# Varying an antibody against a Sphingomonas DNA-binding protein

The target is a sigma factor-like helix-turn-helix DNA-binding protein from an unclassified Sphingomonas: MTRRAREAAELVRLAAAIDTLPMAERAVYLLGAVDGLDYPRIGFRLGLSVEEVERLTASAVLAVSRALDRDDEPQKPQE

The starting antibody Fv is: VH: EVQLVQSGAEVKKPGESLKISCKGSGYDVTDLNLGWVRQMPGKGLEWMGIINVDDSDTRYSPSFQGQVTISADKSITTAYLQWSSLKASDTAMYYCARLRVSENEATLHWGQGTLVTVSS VL: DIVMTQTPLSSPVTLGQPASISCRSSQSDLLLLLRLLTYWLQQRPGQPPRLLIYEASKRASGVPDRFSGSGAGTDFTLKISRVEAEDVGVYYCMQADEEPATFGGGTKVEIK

Structure prediction before any mutation:
Amino acid sequence: MTRRAREAAELVRLAAAIDTLPMAERAVYLLGAVDGLDYPRIGFRLGLSVEEVERLTASAVLAVSRALDRDDEPQKPQE
Amino acid sequence: EVQLVQSGAEVKKPGESLKISCKGSGYDVTDLNLGWVRQMPGKGLEWMGIINVDDSDTRYSPSFQGQVTISADKSITTAYLQWSSLKASDTAMYYCARLRVSENEATLHWGQGTLVTVSS
Amino acid sequence: DIVMTQTPLSSPVTLGQPASISCRSSQSDLLLLLRLLTYWLQQRPGQPPRLLIYEASKRASGVPDRFSGSGAGTDFTLKISRVEAEDVGVYYCMQADEEPATFGGGTKVEIK
Repeated sequence: MTRRAREAAELVRLAAAIDTLPMAERAVYLLGAVDGLDYPRIGFRLGLSVEEVERLTASAVLAVSRALDRDDEPQKPQE
Repeated sequence: EVQLVQSGAEVKKPGESLKISCKGSGYDVTDLNLGWVRQMPGKGLEWMGIINVDDSDTRYSPSFQGQVTISADKSITTAYLQWSSLKASDTAMYYCARLRVSENEATLHWGQGTLVTVSS
Repeated sequence: DIVMTQTPLSSPVTLGQPASISCRSSQSDLLLLLRLLTYWLQQRPGQPPRLLIYEASKRASGVPDRFSGSGAGTDFTLKISRVEAEDVGVYYCMQADEEPATFGGGTKVEIK
């Protein structure tokens, strides 16, 4: 697999993981990870406190990490 | 019972100044962002700008930058929209609005509107 | 700025018949399109706007189920399955994915 093909596949996996998030978690994750906003600016955009942004960010990062880890590991057969 | 309450209708002449208000009743000031929206007679909605009432961080639409001033007084949970010199073309309905995107829903609350009439 | 292009400009409809309103976003960035901070608003005559649909397809509290939203990528649709007299007004799409927030030009729904 070429480097370009690997990078494209990783972007598709990331996009799929992000797509599974509830609205606020997805918005917070993308504003932070893609737009580069800090927590106060994200809160300003979404009408949330910094504490709410911190909680949603943690939840989103965990959910994305779990989704990417499942895709990397072999699936066991189900009965 | 949260609500956005705007100041009353205004009739002004060109060249006069004006400051209208939007008070956020029942809101926590730490997450209170208030946007201003203009609706000219018979026209659509135009976003003018937004302010964080807690720290007064303010963003303007490019079309309104330098044309109006948005400010806040956090001690009374109030945002303001201000003109230093009104023009006839400022005749419009002005709304304040608050968007909140939480985990399971988005809400968009609107004030009742402030009609500003500028005529000679 | 993100342009929201809304069609039709006017939608005269017979009571009890469906109405369909389209909106297109000028946003083209793949990851930014995933935010889906797209809304539909209703403004009845003489009233402030109110939220009908958020996240392209979810009904706001108190909105009847005859209103439905759909869309992916840059194209969004609001449908009213059976238009009632109280549905007369102007409908706007709105994006808040990117500053400044922007609105479509509006679609007037009226009874013919």

The site includes target helix residues M23 to R26 and R41 to L46, and the loop from G47 to S49. Numbering is sequential along each chain. All structures and binding changes here come from computation, not experiment. Each variant is made from the baseline, the best design so far, and compared with it.

## 1. Heavy D57->S/light Y39->R

Heavy D57 grazes target R41 and F44, and light Y39 grazes target M23. Which binds more tightly, variant or baseline?

Result: The baseline is predicted to. The variant cannot be placed reliably on the target, so contacts offer no explanation.

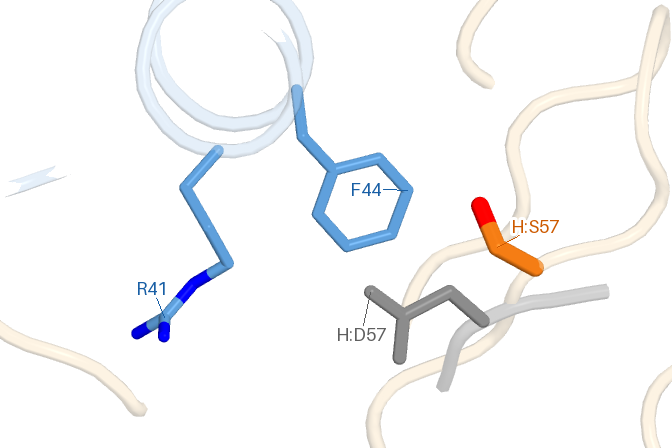
Heavy D57->S near target R41 and F44, with the old side chain gray, the new one orange and target residues blue. These views use one predicted model apiece and draw its polar contacts as dashes; only those that persist from model to model count as bonds in the text.

## 2. Heavy E103->V/light Y39->W

Heavy E103 forms a salt bridge with target R55 but lies near the like-charged target E25. Light Y39 skims target M23. Do these mutations affect binding at all?

Result: Yes, they weaken predicted binding. Losing the salt bridge could contribute, but there is no dependable structure to check.

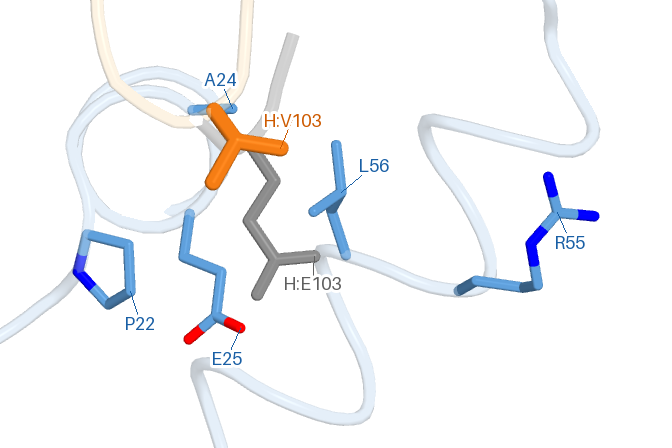
Heavy E103->V near target E25 and R55.

## 3. Light L32->M/A96->S

Light L32 has no lasting target contact, and light A96 only brushes target R45. Does this pair hurt binding?

Result: No, it is predicted to help, and it becomes the baseline. Neither position changes its contacts, but light L37 now rests against target L46. The benefit may be indirect, through how the light-chain loops sit.

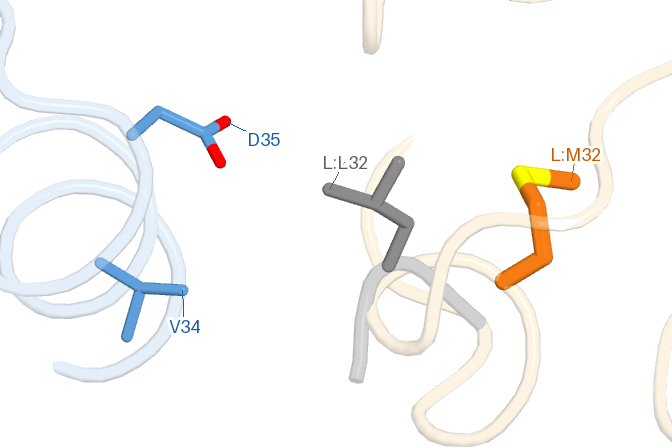
Light L32->M near target V34 and D35.

## 4. Heavy D31->H/I51->L

Heavy D31 lies against target L48 and S49, near the like charge of target E52. Heavy I51 grazes target F44. How would the pair change the interaction?

Result: It likely wouldn't change predicted binding, so the baseline stays. Heavy H31 adds contact with target G47 and a hydrogen bond to the target L48 backbone. Meanwhile heavy N33 loses its bond to target G43 and its packing against F44, which may cancel the gain.

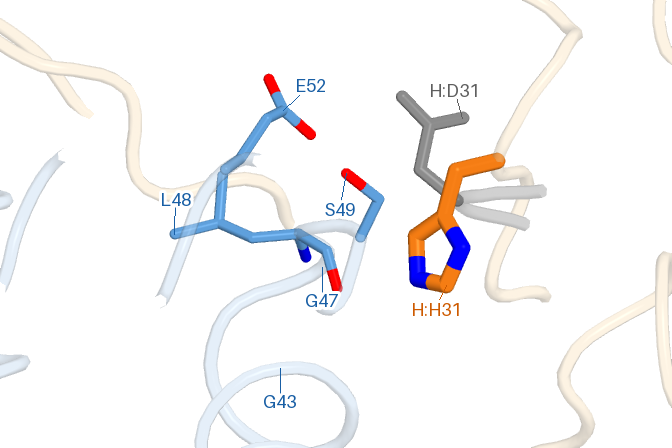
Heavy D31->H near target G47, L48, S49 and E52.

## 5. Heavy L99->Y/V101->I

Heavy L99 skims target R45 to G47. Heavy V101 sits against target M23 and L46, bonding backbone to backbone with L46. Is the pair likely to be harmful?

Result: Yes, predicted binding falls. Heavy I101 keeps those contacts and adds target A24, while heavy Y99 stays marginal. However, heavy N33 loses its bond to target G43 and light L37 leaves target L46, suggesting that the added bulk disturbs neighboring loops.

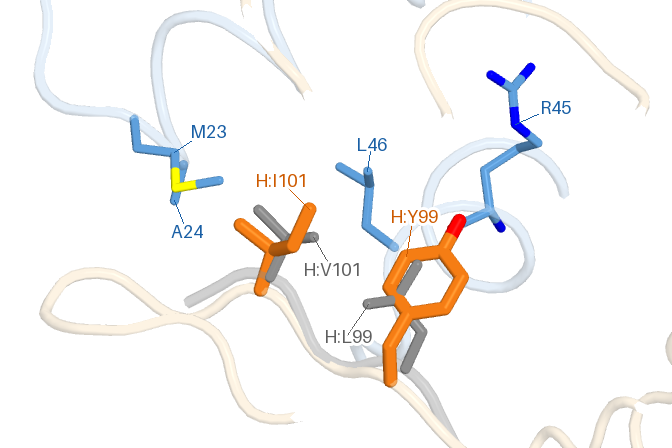
Heavy L99->Y/V101->I near target M23, A24, R45 and L46.

## 6. Heavy R98->M/R100->S

Heavy R98 brushes target G47. Heavy R100 hydrogen-bonds to that glycine's backbone, lies against target L48 and forms a salt bridge with target E52. Imagine both replaced: how would affinity compare?

Result: Predicted affinity is far lower. No reliable binding arrangement emerges, so the loss of heavy R100's interactions is only a plausible cause.

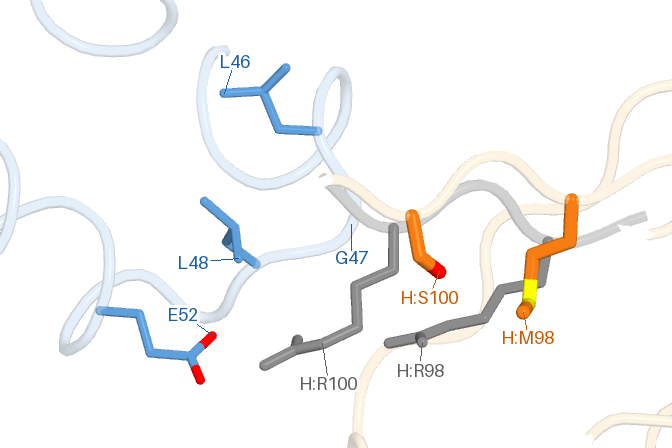
Heavy R98->M/R100->S near target G47, L48 and E52.

## 7. Heavy R100->L/light L34->Y

Heavy R100 engages target G47, L48 and E52, while light L34 has no regular partner. Which binds more tightly, variant or baseline?

Result: The baseline, by a wide predicted margin. Heavy L100 merely rests on target G47, light Y34 reaches target A15 and D19, and light L37 loses target L46. Leucine cannot supply the salt bridge present in this baseline, but the tyrosine could also be responsible.

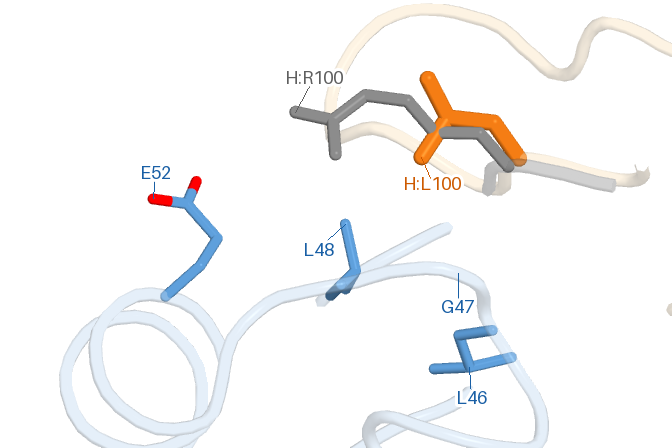
Heavy R100->L near target G47, L48 and E52.

## 8. Light M32->L/D97->A

Light M32 makes no consistent contact, and the light D97 backbone hydrogen-bonds to target R45. Does the pair do anything to binding?

Result: Yes, it strengthens predicted binding and is carried forward. The restored light L32 now meets target L30, and light A97 keeps the backbone bond, which needs no acidic side chain. Some heavy-chain packing against target F44 and S49 is lost. Better hydrophobic contact or removal of an unpaired charge may outweigh that.

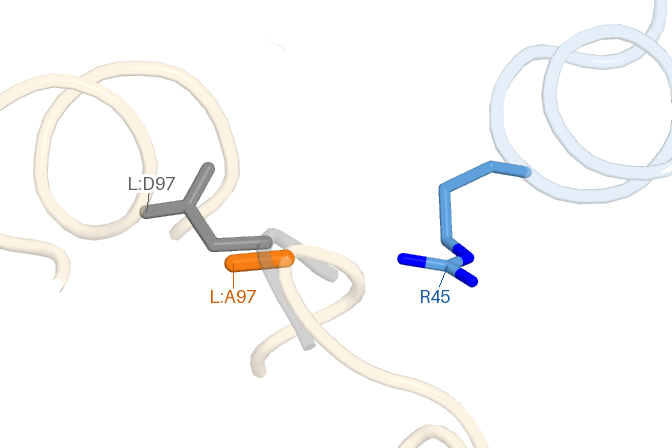
Light D97->A near target R45.

## 9. Heavy I50->L/light L32->Y

Heavy I50 touches target F44, and light L32 touches target L30. Do these mutations hurt binding?

Result: No, predicted binding is essentially unchanged, and the baseline stays. Heavy L50 still covers target F44. Light Y32 leaves target L30 and just reaches D19, a loss perhaps offset as heavy D31 regains target S49.

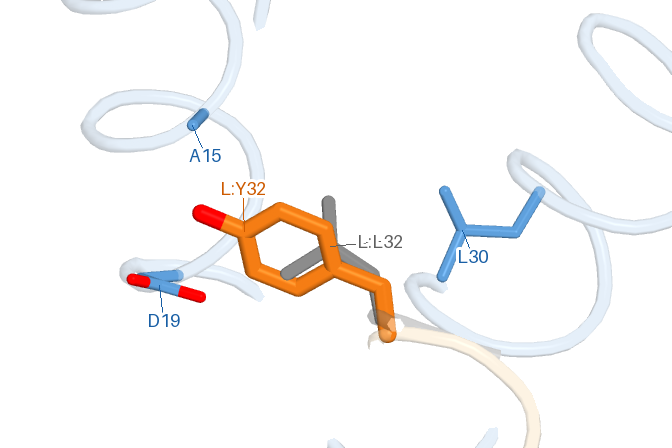
Light L32->Y near target A15, D19 and L30.

## 10. Heavy N33->F/light E99->D

In this baseline, heavy N33 only grazes target G43, F44, G47 and L48. Light E99 forms a salt bridge with target R41. How would the pair change the interaction?

Result: It is predicted to strengthen it, and this variant becomes the baseline. Heavy F33 packs against the residues asparagine grazed, where glycines plausibly leave room for a ring. Light D99 pairs with target R41 and R45, and light L30 gains target V34, although heavy R59 and R100 lose some packing. Either mutation could account for the gain.

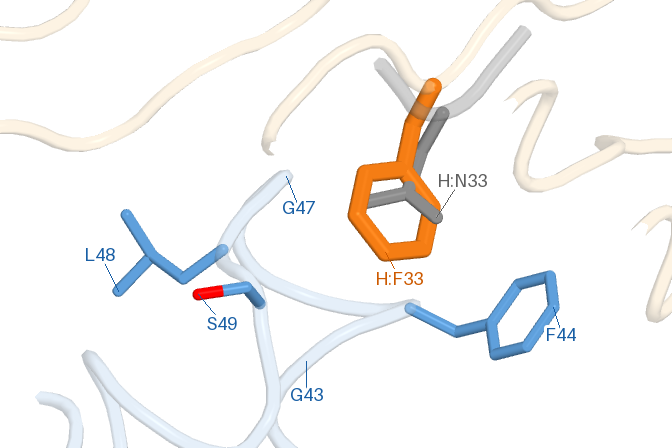
Heavy N33->F near target G43, F44, G47 and L48.

## 11. Light L36->I/D99->E

Light L36 lies against target M23, R26 and A27, and light D99 bridges target R41 and R45. Is this pair likely to be harmful?

Result: No, it is predicted to be neutral and is not kept. Light I36 preserves the packing. Light E99 touches target R45 but forms a salt bridge only with R41. Among other shifts, heavy E103 pairs with target R55, which may compensate.

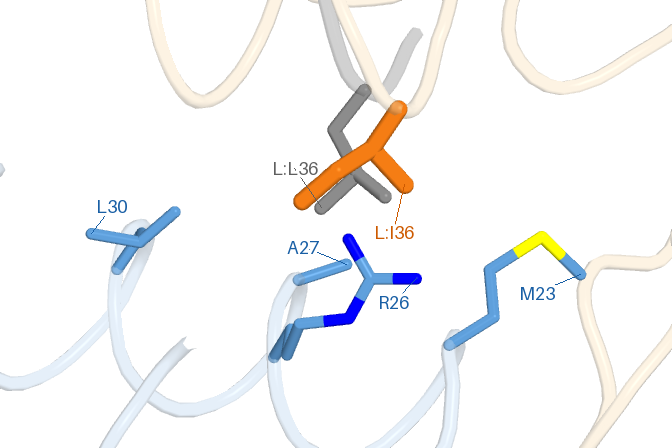
Light L36->I near target M23, R26 and A27.

## 12. Heavy R100->L/light E55->Q

Heavy R100 now only hydrogen-bonds to the target G47 backbone. Light E55 forms a salt bridge with target R26. Imagine the baseline with both charges removed: how would affinity compare?

Result: Predicted affinity is comparable, so the baseline stands. Heavy L100 rests on target G47, and light Q55 skims target M23 and R26. Light K58 no longer sits near the like-charged target R26, possibly offsetting the lost bridge. Unlike in variant 7, heavy R100 has no bridge with target E52 to lose, which may explain the tolerance.

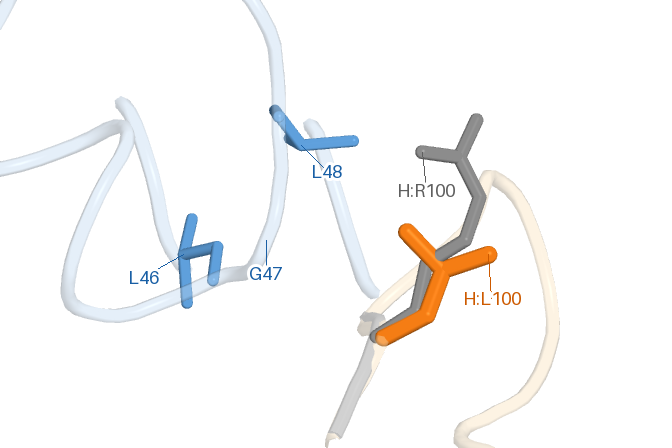
Heavy R100->L near target L46, G47 and L48.

## 13. Heavy R100->Y/E103->I

Heavy R100 bonds to target G47. Heavy E103 now touches target P22 and bonds backbone to backbone with target M23 and A24. Which binds more tightly, variant or baseline?

Result: Neither; the predictions look equivalent, and the baseline stays. Heavy Y100 trades the hydrogen bond for packing against target L48. Heavy I103 keeps its contacts and adds target E25, probably because this position now holds on mainly through its backbone.

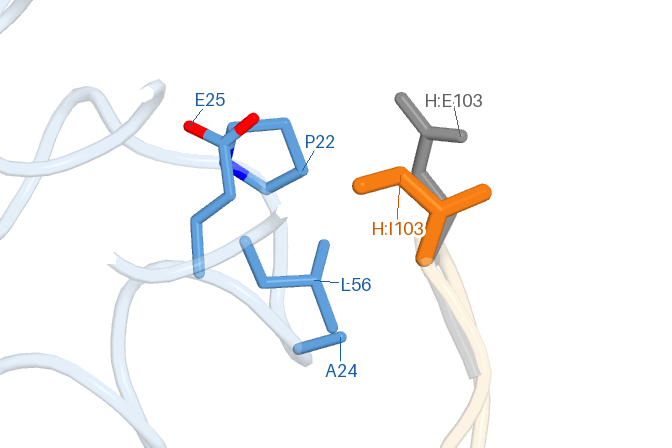
Heavy E103->I near target P22, A24 and E25.

## 14. Heavy F33->Q/light L30->N

Heavy F33 covers target G43, F44, G47 and L48. Light L30 touches target L30 and V34. Do these polar replacements affect binding at all?

Result: Not really; they are predicted to be neutral and are not kept. Heavy Q33 hydrogen-bonds to the target G43 and L48 backbones while touching F44 and G47. Light N30 bonds to target D35. Hydrogen bonds appear to make up for lost hydrophobic contact.

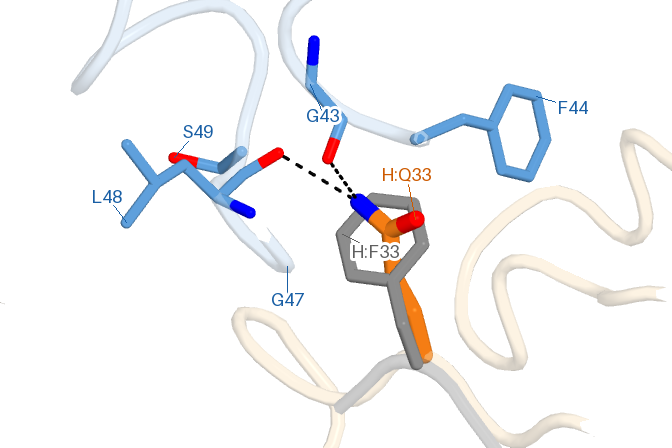
Heavy F33->Q near target G43, F44, G47 and L48.

## 15. Heavy D57->F/V101->W

Heavy D57 rests against target F44. Heavy V101 fits among target M23, A24 and L46. Does enlarging both hurt binding?

Result: Yes, predicted binding suffers greatly. Heavy F57 retains target F44, and heavy W101 shifts from target A24 to A27. Despite added packing elsewhere, heavy S102 and E103 lose their backbone bonds to target A24. Tryptophan may be prying the loop away, though its effect is not isolated.

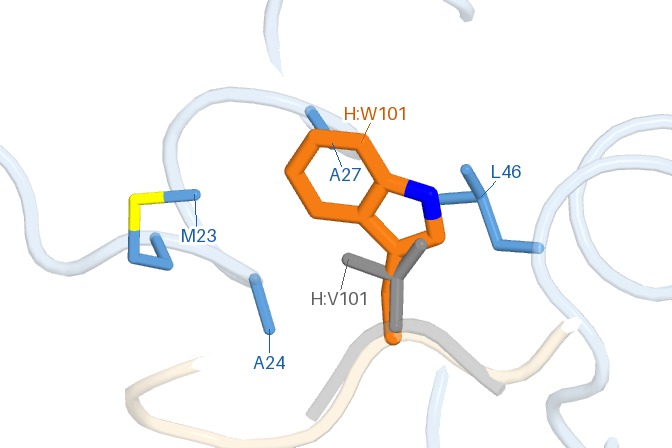
Heavy V101->W near target M23, A24, A27 and L46.

## The best design and what the target favors

Variant 10 is the best overall, with far better predicted binding than the start. It carries heavy N33->F and light A96->S/D97->A/E99->D.

Its sequence is: VH: EVQLVQSGAEVKKPGESLKISCKGSGYDVTDLFLGWVRQMPGKGLEWMGIINVDDSDTRYSPSFQGQVTISADKSITTAYLQWSSLKASDTAMYYCARLRVSENEATLHWGQGTLVTVSS VL: DIVMTQTPLSSPVTLGQPASISCRSSQSDLLLLLRLLTYWLQQRPGQPPRLLIYEASKRASGVPDRFSGSGAGTDFTLKISRVEAEDVGVYYCMQSAEDPATFGGGTKVEIK

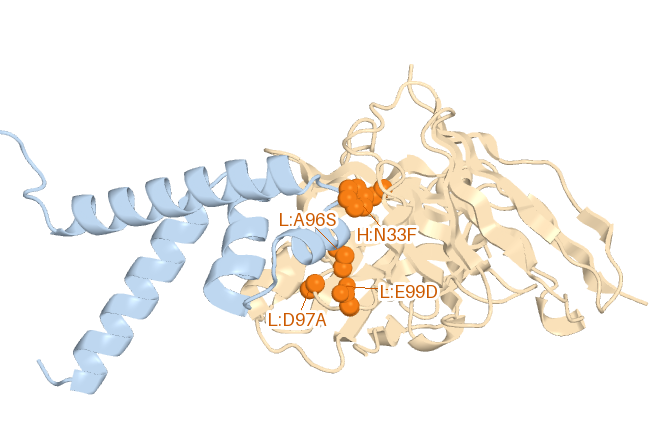
The final complex, with the target pale blue, the binder pale orange and side chains that differ from the start as orange spheres.

The predictions favor a compact hydrophobic residue at heavy 101, against target M23 and L46, with the heavy 101 to 103 backbone close enough to hydrogen-bond. Heavy 33 suits a side chain that spans target G43 to L48, whether aromatic or hydrogen-bonding. Heavy 50 suits an aliphatic one against target F44.

On the light chain, they favor an acid at 99 facing target R41 and R45, small neutral residues at 96 and 97, and aliphatic residues at 32, 36 and 37 over target L30, M23 and L46.

They caution against extra bulk at heavy 101, replacing light Y39, and removing heavy R100 or E103 while these form salt bridges. Each caution rests on paired mutations, so no single replacement can take the blame with certainty.